# Editing a minibinder against a BlaI/MecI/CopY family regulator

The target was a BlaI/MecI/CopY family transcriptional regulator from Bacillota, possibly just one domain of it.

Target sequence: MREELSVCEAPIMKIIWESNPDISVPELVKQLNEQYGKEYARTTVVTFLTRMAGKGYITTQRRGRISYVHAIKSEQEYKQQLAQKEIEFWFHGSMAEFAQTLCAAAPLTHEECQKLRRLLDHVEEK

Starting minibinder, 72 residues: SNASFFTEEELAVLERLSPALAARVRKGKLSEETRSIVKFLLEEYIDAVEENGPPSPDEEEALQETFEELLQ

The target's site combined a helical surface, including V25, V46, L49, T50 and A53, with strand residues T60 and S67. Arginines R42, R51, R62 and R65 supplied positive charge.

From helix 3, the starting binder laid I37 and F40 on the uncharged surface, while E43, E44, D47 and E51 formed salt bridges with target arginines. Helix 4 contributed L63, T66, E69 and L70. All structures and binding outcomes here were computed, and none was measured.

## Round 1: D47N/E69D

Given D47N/E69D, the model expected weaker binding than for the starting design, which remained the current lead. Binder D47 had formed a salt bridge with target R62, whereas N47 hydrogen-bonded to target R65. Binder E44 also lost its bridge to R62, while D69 preserved the pairing with target R51. Poorer charge pairing at R62 may have been the cost, but neither edit was tested alone.

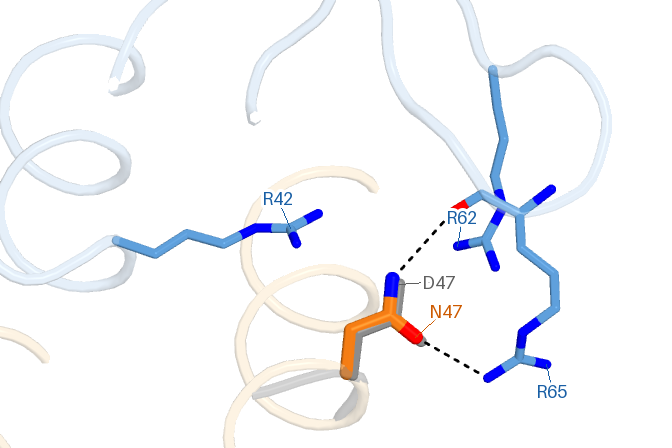
D47N near target R42, R62 and R65, with the old side chain gray, the new one orange and target residues blue. Each close-up shows one of several predicted models, with close polar atoms joined by dashes; the text follows the consensus of the predictions, so the two can differ.

## Round 2: E33R/E69K

According to the structural model, E33R/E69K left binding about the same, so it was not kept. Binder E33 had grazed target A53. R33 hydrogen-bonded to the backbone of target A53 and G54 but sat near the target's positive R2, and K69 replaced a salt bridge to target R51 with another like-charge encounter. Binder I37, L63 and L70 also lost packing contacts. Gains and losses may have cancelled.

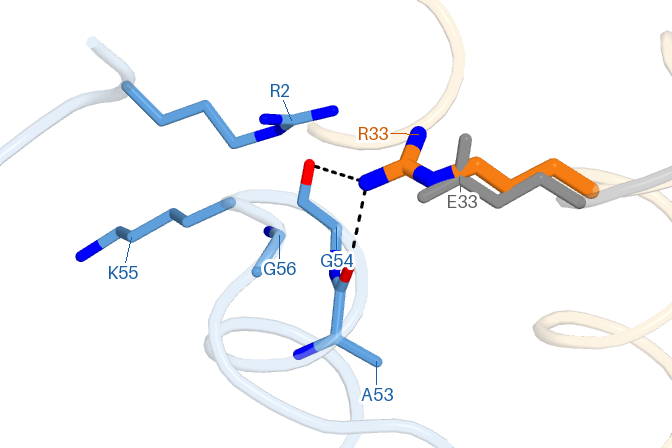
E33R beside target R2, A53, G54, K55 and G56.

## Round 3: D47W/T66D

The D47W/T66D variant seemed, in the prediction, to bind far less strongly than the current lead and was dropped. Binder D47 had paired with target R62, while T66 had rested on target T50 and hydrogen-bonded to R51. The variant could not be placed reliably, so excess bulk at 47 or a poorly accommodated charge at 66 could only be suspected.

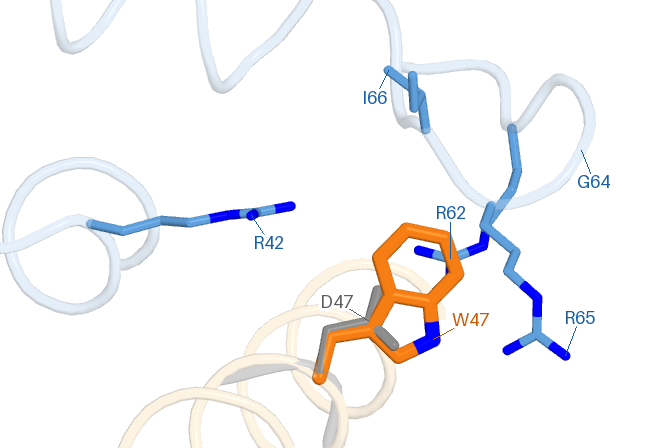
D47W laid onto the earlier design's pose, near target R42, R62 and R65.

## Round 4: N52E

Think of N52E as a predicted upgrade to binding, and this variant became the current lead. Binder N52, in helix 3, had made no consistent target contact. E52 just brushed target R42, and binder E44 gained packing against target V25. Extra negative charge near an arginine plausibly helped, even without a salt bridge.

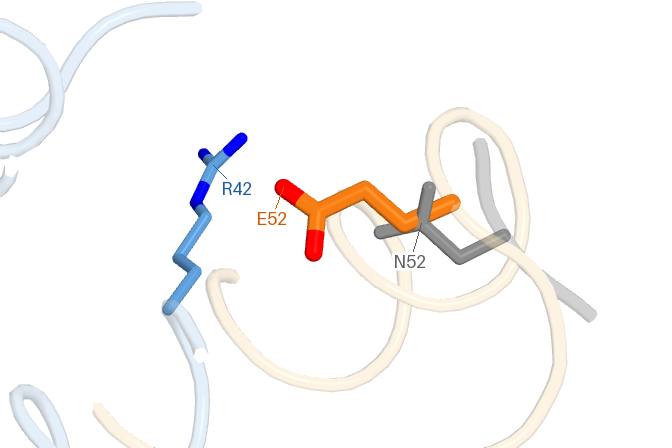
N52E beside target R42.

## Round 5: E52W

With E52W, the model expected greatly diminished binding, so E52 stayed. Tryptophan gave up the light touch on target R42 and found no stable partner. Packing also disappeared between binder E44 and target V25, and between binder L70 and target T50. Since neutral asparagine had been workable here, the bulky ring may have added to the cost of losing the charge.

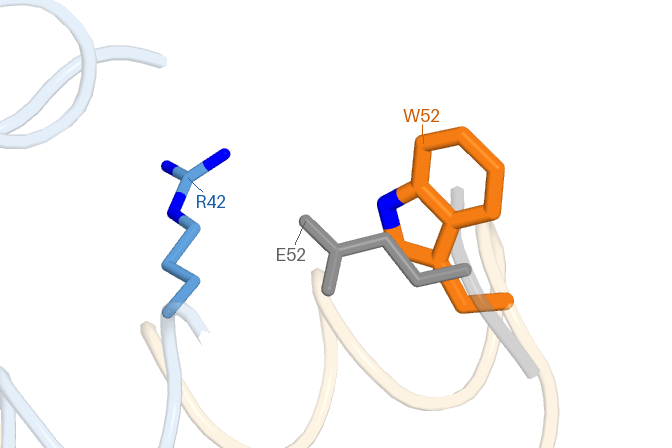
E52W beside target R42.

## Round 6: D47S/A48I

According to the model, D47S/A48I increased binding, and both edits joined N52E in the current lead. Binder D47 had by then been bridging target R42, R62 and R65, whereas S47 simply hydrogen-bonded to R62. Binder A48 had touched target R42, and the larger I48 reached T43 as well.

Elsewhere, binder E59 gained packing and a hydrogen bond with target T43, while binder E43 lost its salt bridge to R62 and T66 its hydrogen bond to R51. Better coverage of T43 may have outweighed the lost polar contacts, though neither edit could be credited alone.

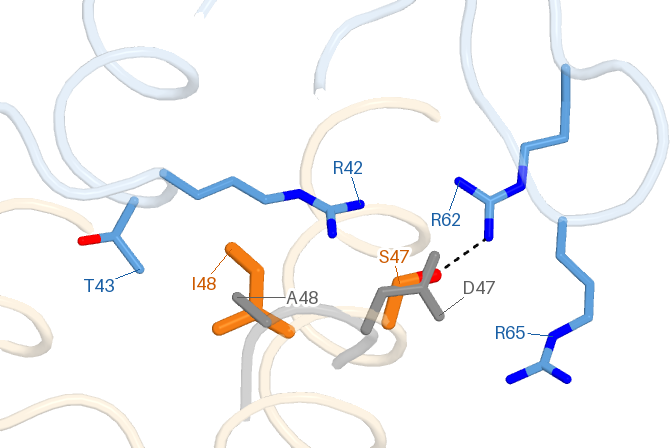
D47S/A48I with target R42, T43, R62 and R65.

## Round 7: E43Q

The modelled E43Q variant seemed to bind about as strongly as the current lead and was set aside. Both side chains lay against target R62. Binder E43 had already lost its salt bridge there, which probably made its charge dispensable.

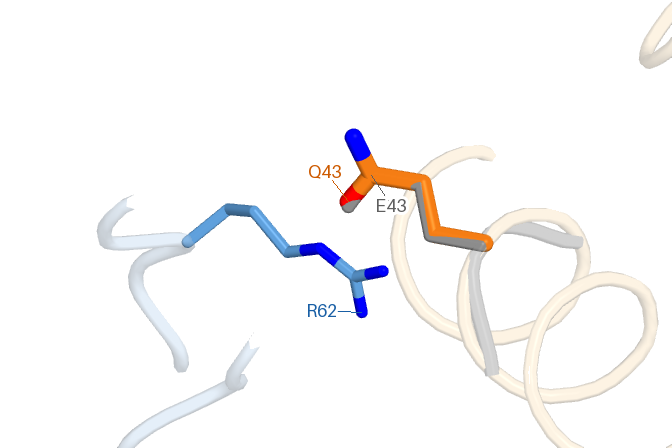
E43Q beside target R62.

## Round 8: L63M

Think of L63M as neutral for predicted binding, so the current lead stood. In helix 4, binder L63 had only skimmed target T43 and T47. The flexible methionine settled against T43, but that contact apparently added little.

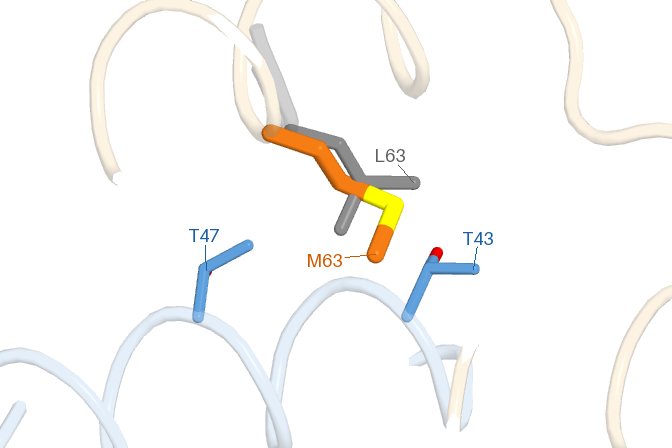
L63M near target T43 and T47.

## Round 9: T7S/E43Q

Given T7S/E43Q, the model expected essentially unaltered binding, and neither edit was kept. Binder loop position 7 had no lasting target contact with either residue. Q43 again preserved the packing against target R62, consistent with round 7.

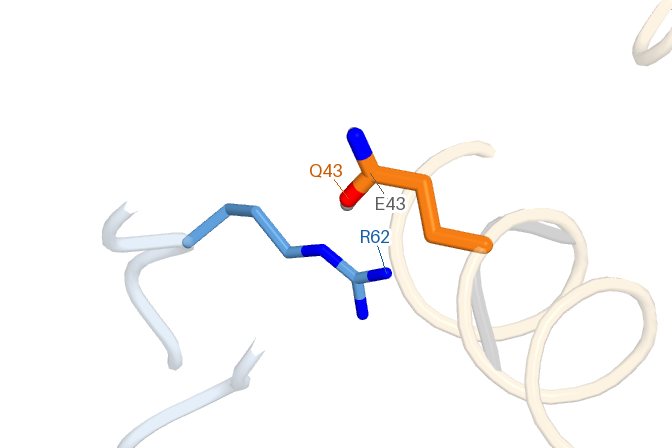
The E43Q edit with target R62.

## Round 10: E50D

In the structural model, E50D left binding largely unaffected and was not adopted. Both acids reached from binder helix 3 to form a salt bridge with target R65. That long loop arginine could presumably accommodate the shorter partner.

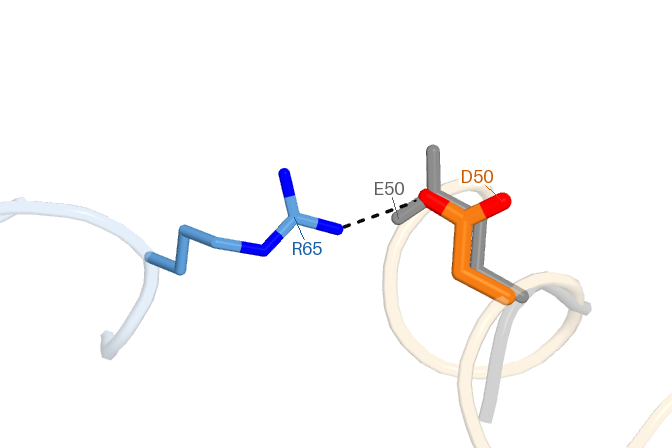
E50D beside target R65.

## Round 11: L70V

The L70V variant was predicted to bind about as well as the current lead, which stayed in place. Binder L70 had rested against target T50, which the shorter valine scarcely reached. This suggested that close packing here mattered little.

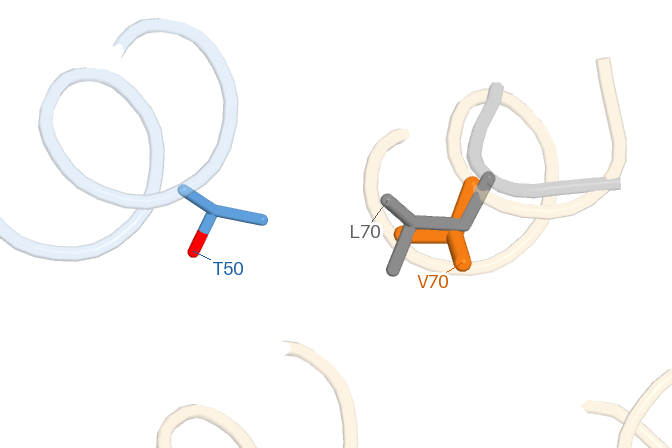
L70V beside target T50.

## Round 12: E33K

E33K counted as a neutral edit for computed binding and was not carried forward. Binder E33 had lightly touched target A53 and G54, whereas K33 lay against G54 and hydrogen-bonded to its backbone. An exposed hydrogen bond competes with water, which might explain the lack of benefit.

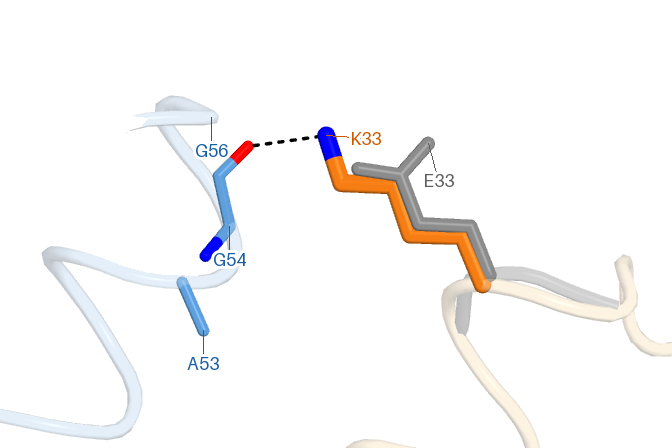
E33K near target A53, G54 and G56.

## Round 13: F40K

Given F40K, the model expected far weaker binding, so F40 stayed. The binder's phenylalanine had nestled among target V25, V46, L49, T60 and S67, and the lysine variant had no dependable bound arrangement. Replacing an aromatic ring with a charge in this largely nonpolar patch probably removed an anchor.

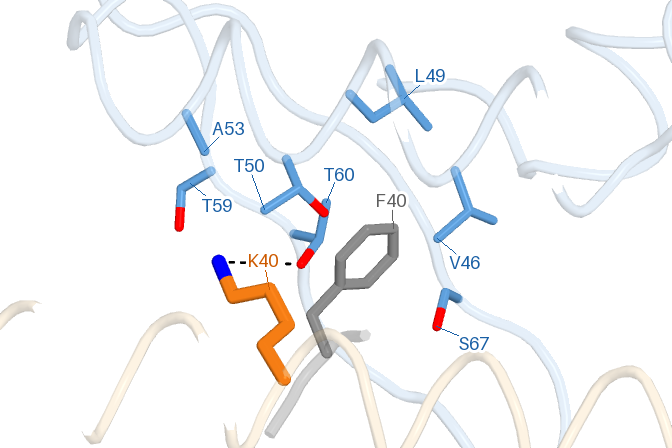
F40K with target residues including V46, L49, T60 and S67.

## Round 14: I37M/E43A

According to the model, I37M/E43A made little difference to binding and was not kept. Binder I37 had contacted target A53, while M37 spread across T50, A53 and G54. Even alanine at binder position 43 still touched target R62. Either both edits were tolerated or their effects offset each other.

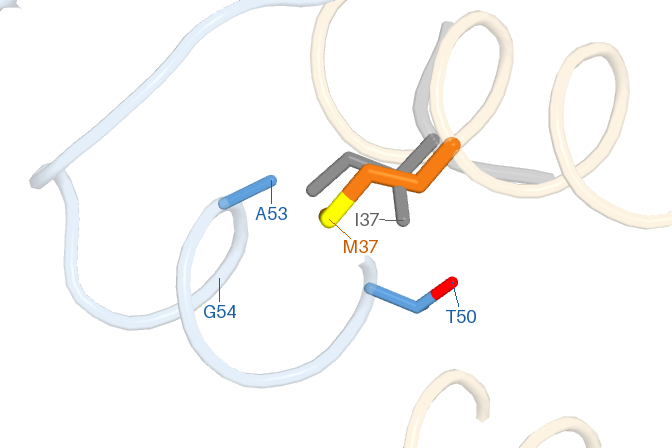
I37M with target T50, A53 and G54.

## Round 15: I37Y/E44D

The I37Y/E44D variant appeared in the model to bind much less strongly than the current lead and was discarded. Binder I37 had sat on target A53. Binder E44 had bridged target R42 and R62, hydrogen-bonded to S67 and packed against V25 and V46. No trustworthy complex emerged for the variant. Aspartate may have been too short for that network, or tyrosine too large for its spot.

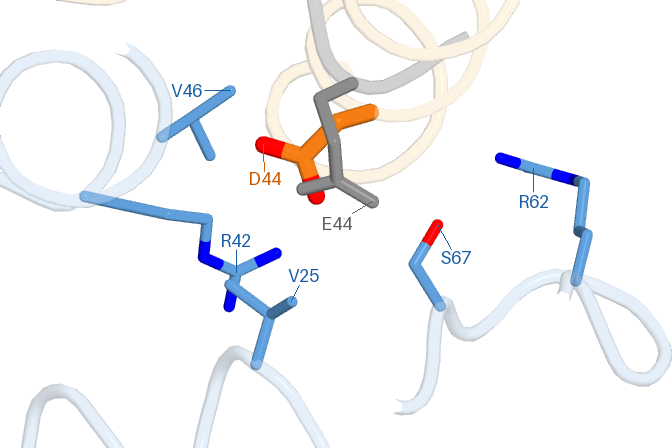
E44D among target V25, R42, V46, R62 and S67.

## Round 16: E69R

Think of E69R as neutral for predicted binding, leaving the current lead unchanged. Binder E69's salt bridge with target R51 gave way to two neighboring positive charges. The contacts did not explain why this was tolerated.

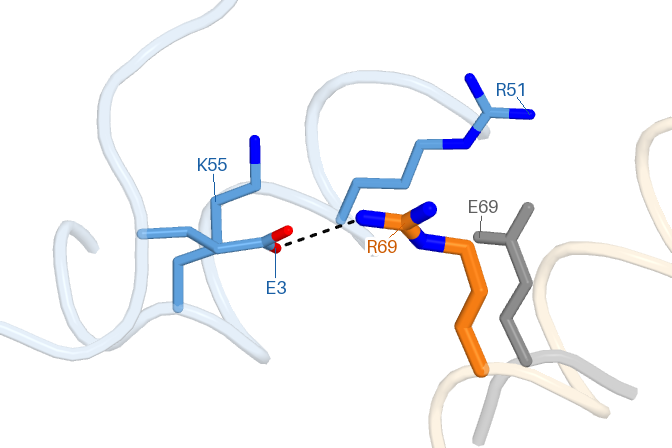
E69R near target E3, R51 and K55.

## What this target wants from a binder

The best design by predicted binding came from round 6 and carried D47S/A48I/N52E.

Final sequence: SNASFFTEEELAVLERLSPALAARVRKGKLSEETRSIVKFLLEEYISIVEEEGPPSPDEEEALQETFEELLQ

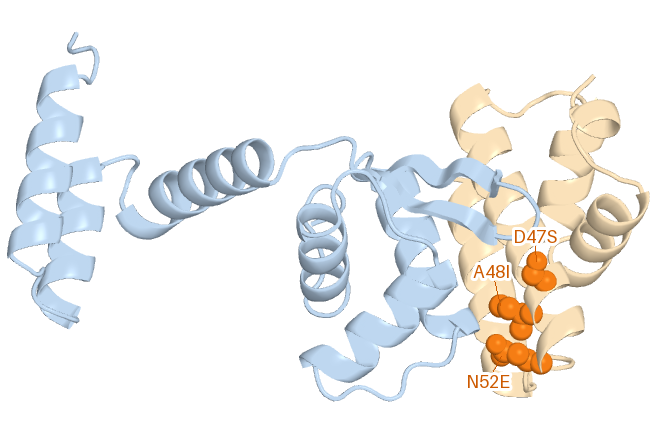
The final complex, with the target pale blue, the binder pale orange and side chains changed from the start as orange spheres.

The predictions favored an interface carried by binder helix 3, with aromatic F40 on the nonpolar patch and E44 reaching both target R42 and R62, although E44 was never edited alone. They also favored small, polar S47 together with hydrophobic I48, and an acid at 52 near target R42. Binder E50 and E51 supplied further salt bridges to the arginines.

Binder positions 33, 43, 63, 69 and 70 tolerated the edits tried, and extra contacts did not reliably improve predicted binding. The predictions argued against lysine at 40 and tryptophan at 52, and against the pairs D47N/E69D, D47W/T66D and I37Y/E44D.